Mutating a nanobody against a winged helix-turn-helix regulator

The target is a winged helix-turn-helix transcriptional regulator from Hymenobacter terrenus.

Target sequence: MQNNCPGITATLDLIKGKWKPLLMFYLSSGSRRFGELHRLLPNATQHMVATQLRELEHDGLVERRVYAEVPPRVEYSLTPRGESVRGLLEHIYHWSEQQNLPA

Starting nanobody, numbered sequentially along the chain: QVQLVESGGGLVQPGRSLRLSCAASGYDLEYYPMAWYRQAPGKQRELVASIVDEDNIAYADSVKGRFTISRDNGKNTVYLQMNSLKPEDTAVYYCNVDAEDYWGQGTQVTVSS

Folding the sequences together gives this model.
């Protein structure tokens, strides 16, 4: 047996980031434009939102879809993998409510 | 406060060039789809060019080959280079962020002999 849990470590790496849990939460109700997501996170800079969306996309949790129509439109949505990770985050949220952890 | 400011318009002879600029405060334009529209008197506003990224640029047929949209993220500015201008290009030009229903004053381009 290995002396560590590499699958657990890799899973935690997918969701580490101050804004990633909230971004995935807000995407659970459907696709959103960048501006919509940033308005839902007023304490995040546009750069931080963009960086963490890119990381979520790179990790296969979020899909960025470009519609080359008139006018052009870009939307973000959860992938099937992203939906399953959101489910894990819901369990973490419920546990954290019971623990009264400091903010 | 968020503002979009178009500039670079003017009165020019047919065949000349102009470069329009769109600068923003409150938006990092890098992260949004951007577009140029124009509106001639008595006509509907029409799309001229759009840019999402280097691989997703579109032009109206009437300007294709003559106009070029570009973005300078360091200056937070979007440009419209307008070459071989024609009288039919006379209009107020507006920039637009992410197809939002928010419009600045625009910049007047007049092409006349």
């Amino acid at each position: 047996m290995q002396n560590n849990c590499p699958g657990i470590t890799a899973t935690l790496d997918l969701i580490k980031g101050k804004w990633k849990p909230l971004l995935m939460f807000y995407l659970s109700s459907g696709s959103r434009r960048f501006g919509e997501l940033h308005r839902l996170l007023p304490n995040a800079t546009q750069h931080m939102v963009a960086t963490q969306l890119r990381e979520l996309e790179h990790d296969g949790l979020v899909e960025r879809r470009v519609y080359a129509e008139v006018p052009p439109r870009v939307e973000y949505s959860l992938t099937p993998r992203g939906e399953s990770v959101r489910g894990l985050l819901e369990h973490i949220y419920h546990w954290s409510e019971q623990q009264n952890l400091p903010a | 406060q968020v503002q979009l400011v178009e500039s670079g318009g003017g009165l020019v002879q047919p065949g000349r060039s102009l470069r329009l600029s769109c600068a923003a405060s409150g938006y990092d334009l890098e992260y949004y789809p951007m577009a140029w529209y124009r509106q001639a008197p008595g006509k509907q506003r029409e799309l001229v060019a759009s840019i999402v990224d280097e691989d997703n640029i579109a032009y109206a047929d009437s300007v294709k080959g003559r106009f070029t949209i570009s973005r300078d993220n360091g200056k937070n500015t979007v440009y419209l280079q307008m070459n071989s201008l024609k009288p039919e290009d006379t209009a107020v030009y507006y920039c637009n962020v992410d197809a939002e229903d928010y419009w600045g004053q625009g910049t007047q381009v007049t092409v006349s002999s």

All structures and effects here are computed, with a predicted interface score rather than an experiment deciding each outcome.

Round 1 changes the binder's G to S at position 26, Y to V at position 31 and D to G at position 53. The variant is inferior by the score, so the starting design remains the incumbent, the best so far. In CDR1, S26 preserves a backbone hydrogen bond to target Q46. Binder Y31 lies against target F34, Q46, H47 and A50, whereas the smaller valine reaches only F34 and A50. In CDR2, glycine removes the salt bridge from D53 to target R64. Either loss could contribute.

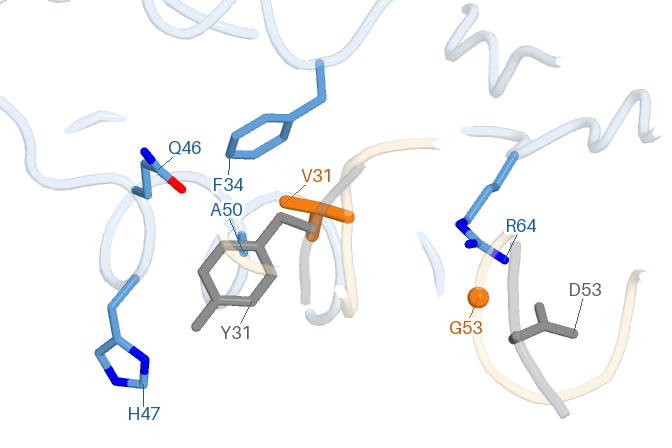
Y to V at position 31 and D to G at position 53, with old side chains gray, new ones orange, and target F34, Q46, H47, A50 and R64 blue. Throughout, dashed lines are the polar contacts of just the one model drawn; the discussion ignores those that don't recur across predictions.

Round 2 changes Y to W at position 31, Y to H at position 32 and P to Y at position 33. This is computed to be highly unfavorable. In the incumbent, both tyrosines rest on target F34 and Q46, and the proline meets target V74. The variant cannot be placed reliably, so a poor fit of the new rings is only a guess.

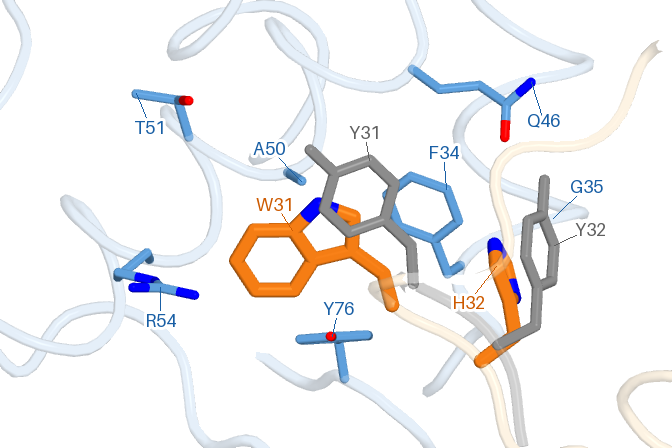
Y to W at position 31 and Y to H at position 32, overlaid on the earlier pose near target F34, Q46 and A50.

Round 3 changes G to P at position 26, P to V at position 33 and A to K at position 58. The result is superior by the score and becomes the incumbent. Binder P26 keeps the backbone bond to target Q46, and K58 only grazes target P72. Binder V33 reaches target P72 as well as V74. Valine may suit this nonpolar patch, but some packing is lost elsewhere and no mutation is tested alone.

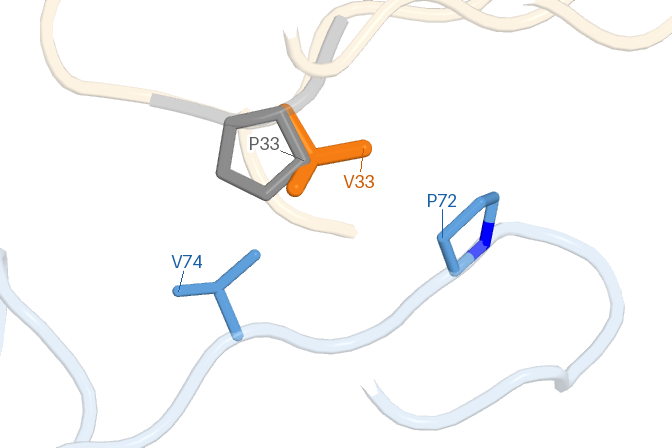
P to V at position 33, beside target P72 and V74.

Round 4 changes Y to S at position 27, D to E at position 98 and E to Q at position 100. A much weaker binder is expected. In the incumbent's CDR3, D98 makes a backbone hydrogen bond to target R33, and E100 pairs with target R39. Neutral glutamine cannot form that salt bridge, a plausible cost, although the variant has no dependable pose to inspect.

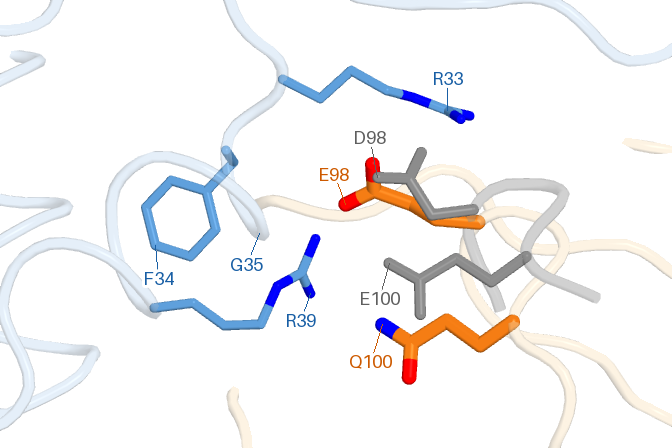
D to E at position 98 and E to Q at position 100, near target R33, G35 and R39.

Round 5 changes Y to F at positions 31 and 32, and S to G at position 50. The variant is far inferior by the score. Binder F31 now lies on target A50 and R54, while F32 retains only target F34. Both rings lose target Q46, as does the backbone bond from binder P26. The tyrosine hydroxyls may hold CDR1 against this polar part of the helix, though the glycine could also matter.

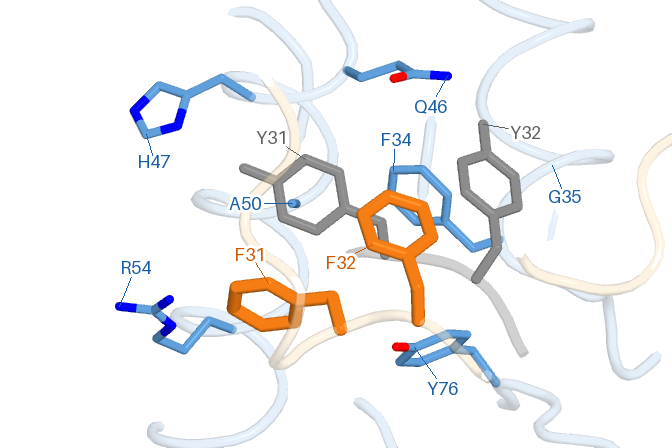
Y to F at positions 31 and 32, with target F34, Q46, H47, A50 and R54.

Round 6 changes D to E at position 28. The mutation is computed to be favorable and is carried forward. Glutamate keeps the charge and adds one methylene group. Both residues touch target Q46 and make a backbone hydrogen bond to it, so the contacts do not explain the gain.

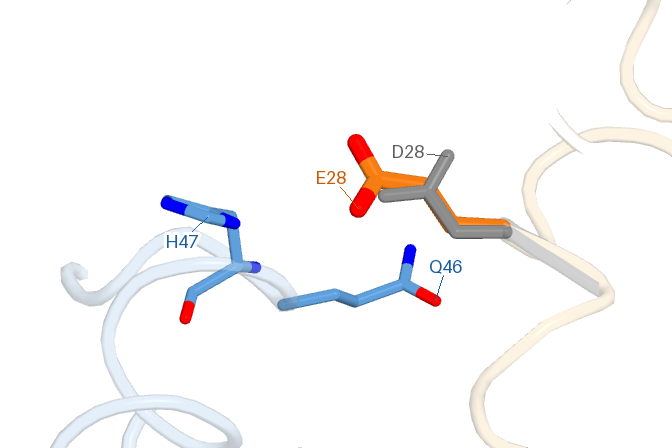
D to E at position 28, beside target Q46 and H47.

Round 7 changes M to V at position 34, S to W at position 50, V to D at position 52 and E to D at position 54. This design is expected to be a stronger binder and takes over as incumbent. Where serine only skims the target, the broad ring of W50 covers target V66, A68 and P72. Binder D52 trades valine's nonpolar contacts for a salt bridge to target R64. Binder D54 pairs with target R54 and R64, where glutamate had no lasting contact, and binder D53 gains a bridge to R54. Position 34 stays off the interface. Both nonpolar burial and complementary charge could help, but their shares cannot be separated here.

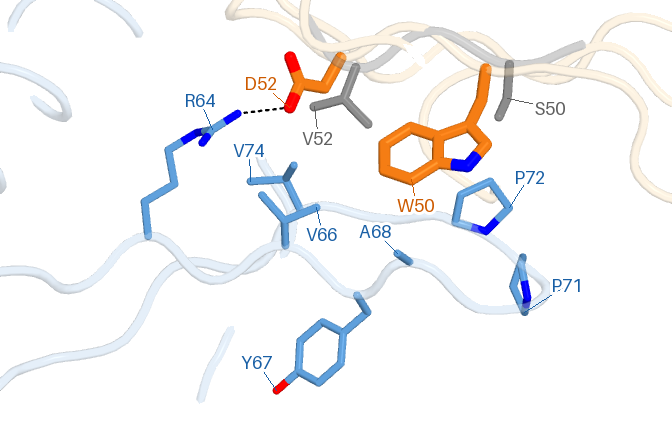
V to D at position 52 and S to W at position 50, with target R64, V66, A68, P72 and V74.

Round 8 changes D to R at position 53. By the score, it is inferior to the incumbent. The arginine finds a salt bridge to target E57 and a hydrogen bond to target Y76, but it puts positive charge beside target R54 and R64, the aspartate's former partners. Turning attraction into repulsion probably outweighs the new bonds.

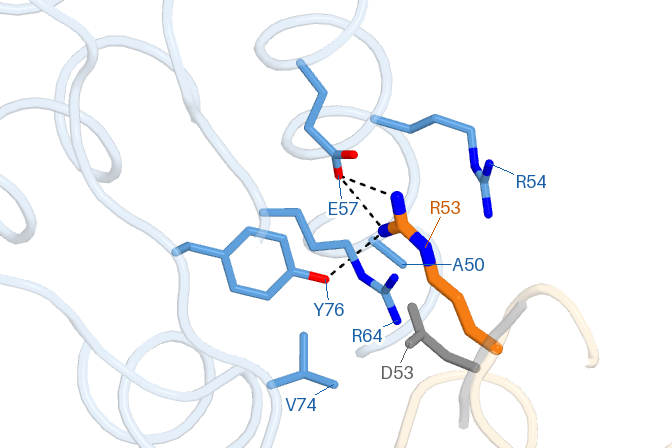
D to R at position 53, among target R54, E57, R64 and Y76.

Round 9 changes P to Y at position 26, E to K at position 28, D to G at position 53 and E to R at position 100. The set is computed to be strongly unfavorable. No trustworthy pose emerges. The incumbent's D53 pairs with target R54 and R64, and its E100 now pairs with target R33 and R39, so removing both acids probably spoils the charge match at two sites.

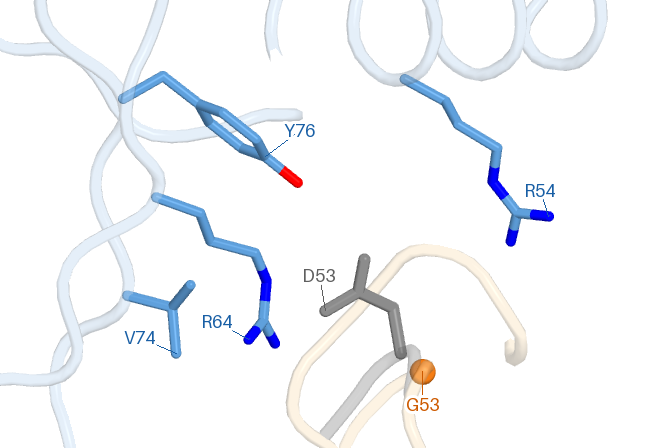
D to G at position 53, near target R54, R64, V74 and Y76.

Round 10 changes D to Y at position 52. The score is essentially unchanged, and the incumbent keeps its aspartate. Tyrosine gives up the salt bridge to target R64 but lies against target V66 and V74 and hydrogen bonds to the backbone of target Y67. Meanwhile, binder W50 loses some packing and binder D53 loses its bridge to target R54. Gains and losses appear to cancel.

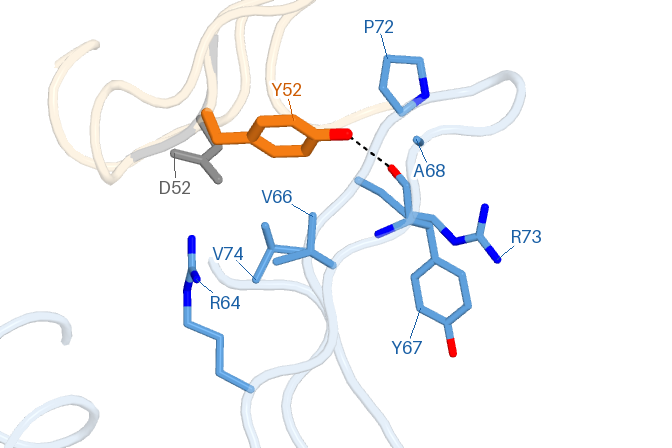
D to Y at position 52, with target R64, V66, Y67 and V74.

Round 11 changes E to R at position 28, Y to R at position 31, and D to N at positions 54 and 98. The expected result is a far weaker binder. By this stage, the incumbent's D98 also forms a salt bridge with target R33 and a hydrogen bond to the backbone of target G35. Asparagine keeps roughly the shape of each aspartate but lacks the charge that suits the target's arginines. That may matter, as may losing the Y31 ring, but the variant's placement is uncertain.

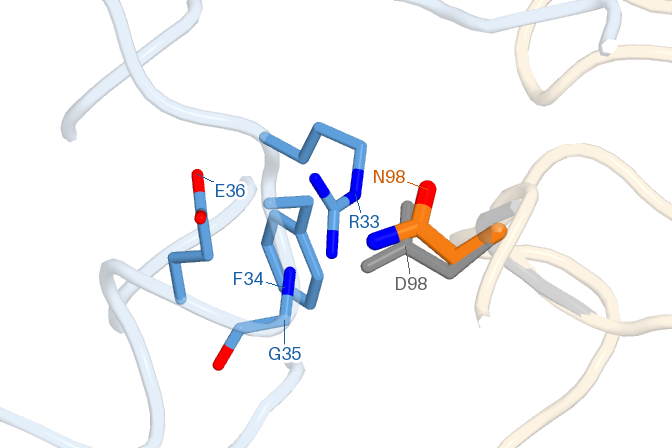
D to N at position 98, overlaid on the earlier pose beside target R33, F34, G35 and E36.

Round 12 changes Y to R at position 31, D to L at position 53 and D to E at position 98. This combination is greatly inferior by the score. With no reliable model of the complex, the causes must be inferred. Leucine cannot pair with target R54 and R64, arginine replaces a well-seated ring, and glutamate may be too long for the site at target R33 and G35.

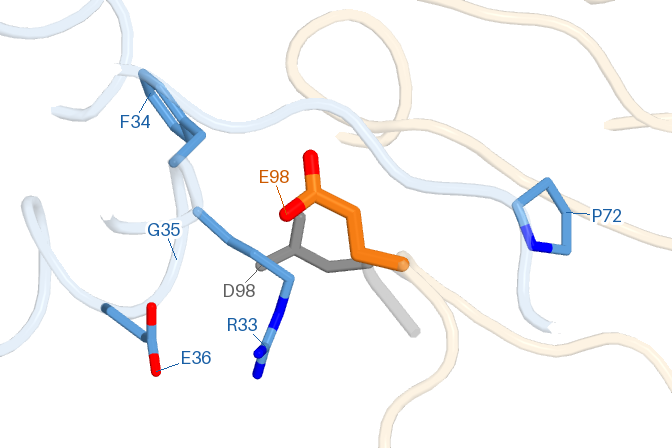
D to E at position 98, superimposed on the earlier pose near target R33, G35 and P72.

Round 13 changes Y to R at position 27, E to F at position 28, Y to N at position 31 and Y to W at position 32. Together they are computed to be very unfavorable. All four original residues sit near target Q46, though Y27 only brushes it. Replacing them may dismantle the fit around Q46 and target F34, but the prediction settles on no clear arrangement.

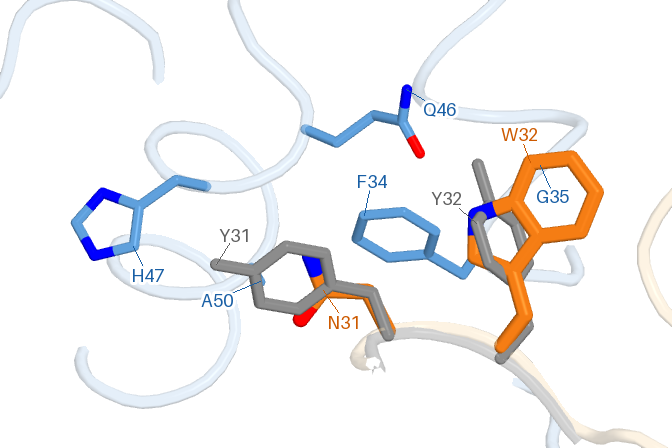
Y to N at position 31 and Y to W at position 32, overlaid on the earlier pose with target F34, Q46, H47 and A50.

Round 14 changes W to F at position 50, D to W at position 54 and D to Q at position 98. The variant is expected to bind much more weakly. The smaller F50 holds target P72 but loses V66 and A68. Binder W54 leans on target E57 and R64 without the former salt bridges. Binder Q98 keeps the backbone bond to target R33 but loses the charge pair and the bond to target G35. The remaining packing seems a poor substitute.

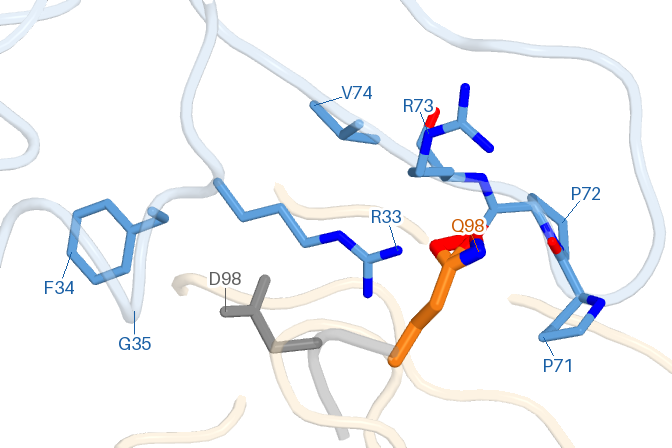
D to Q at position 98, with target R33, G35 and P71.

Round 15 changes D to F at position 52, D to P at position 54 and D to G at position 98. The score rates this design far inferior. Three acids that pair with target R33, R54 or R64 disappear, and no credible pose is found. Since position 52 tolerates tyrosine, the other two mutations are the likelier causes, although phenylalanine lacks tyrosine's hydroxyl.

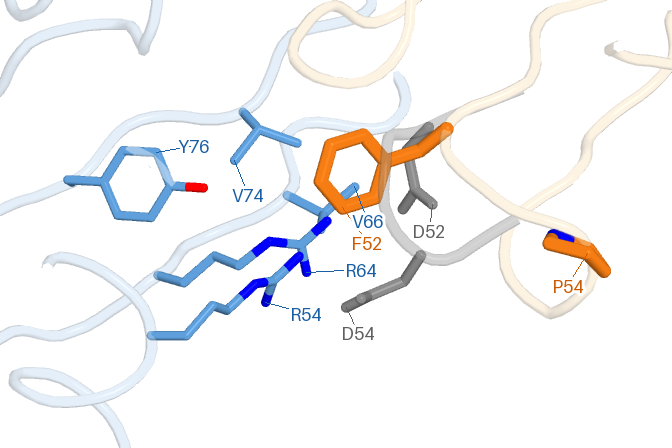
D to F at position 52 and D to P at position 54, superimposed on the earlier pose near target R54, R64, V66 and V74.

Round 16 changes P to G at position 26, W to S at position 50, D to E at position 54 and N to H at position 56. The computed effect is strongly unfavorable. Position 26 keeps its backbone bond, and position 56 still has no stable contact. Binder S50 reaches only target P72. Binder E54 retains the bridge to target R64 but loses target R54 and approaches the like charge of target E57. Reduced packing and an overlong acid are both plausible causes, consistent with round 7.

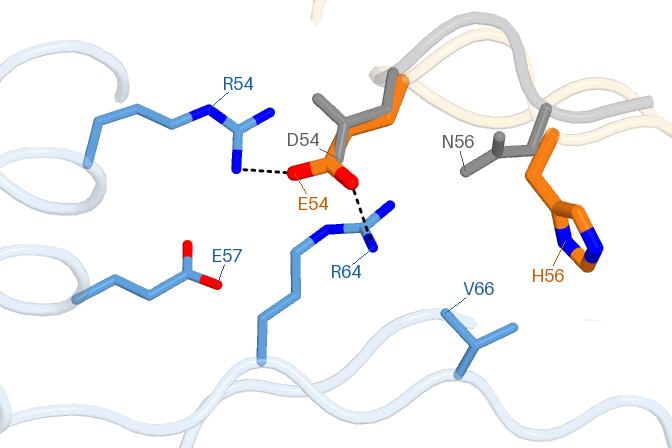
D to E at position 54 and N to H at position 56, with target R54, E57, R64 and V66.

Round 17 changes Y to N at position 32. This single mutation is expected to give a much weaker binder. Tyrosine rests on target F34 and Q46 and hydrogen bonds to Q46, whereas the short asparagine scarcely reaches either. A polar group alone is apparently insufficient without the ring's reach and surface.

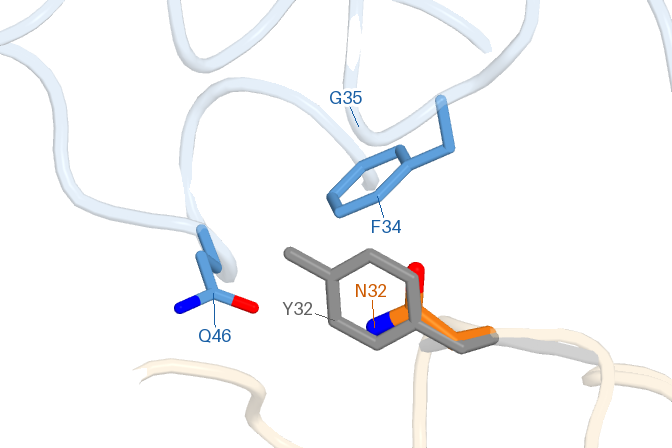
Y to N at position 32, beside target F34, G35 and Q46.

The best design overall is the incumbent from round 7, which is far superior to the start by the score. It carries P26, V33 and K58 from round 3, E28 from round 6, and V34, W50, D52 and D54 from round 7, and its interface is predicted with confidence.

Final sequence: QVQLVESGGGLVQPGRSLRLSCAASPYELEYYVVAWYRQAPGKQRELVAWIDDDDNIKYADSVKGRFTISRDNGKNTVYLQMNSLKPEDTAVYYCNVDAEDYWGQGTQVTVSS

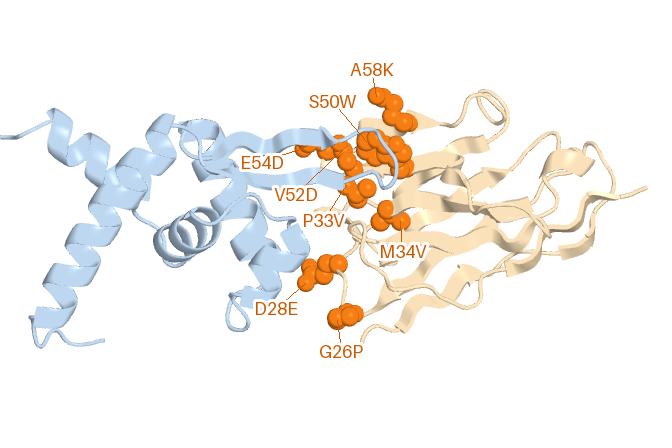
The whole final complex, with the target pale blue, the binder pale orange and side chains that differ from the start as orange spheres.

Against this target, the predictions favor tyrosines at binder positions 31 and 32 to cover target F34 and Q46, with the most direct evidence for Y32, and glutamate over aspartate at position 28. They favor nonpolar side chains on the target's strands and loop from V66 to V74, supplied by binder V33, W50, A99 and framework L47. They also favor acids facing the target's arginines: binder D53 and D54 against R54 and R64, D98 against R33, and E100 against R33 and R39. Position 52 accepts either aspartate or tyrosine.

The clearest things to avoid are a short side chain such as asparagine at position 32 and a positive charge at position 53. On the less direct evidence of combined mutations, the predictions also discourage replacing Y31, shrinking W50, lengthening D54 or D98, and removing the negative charge at positions 54, 98 or 100.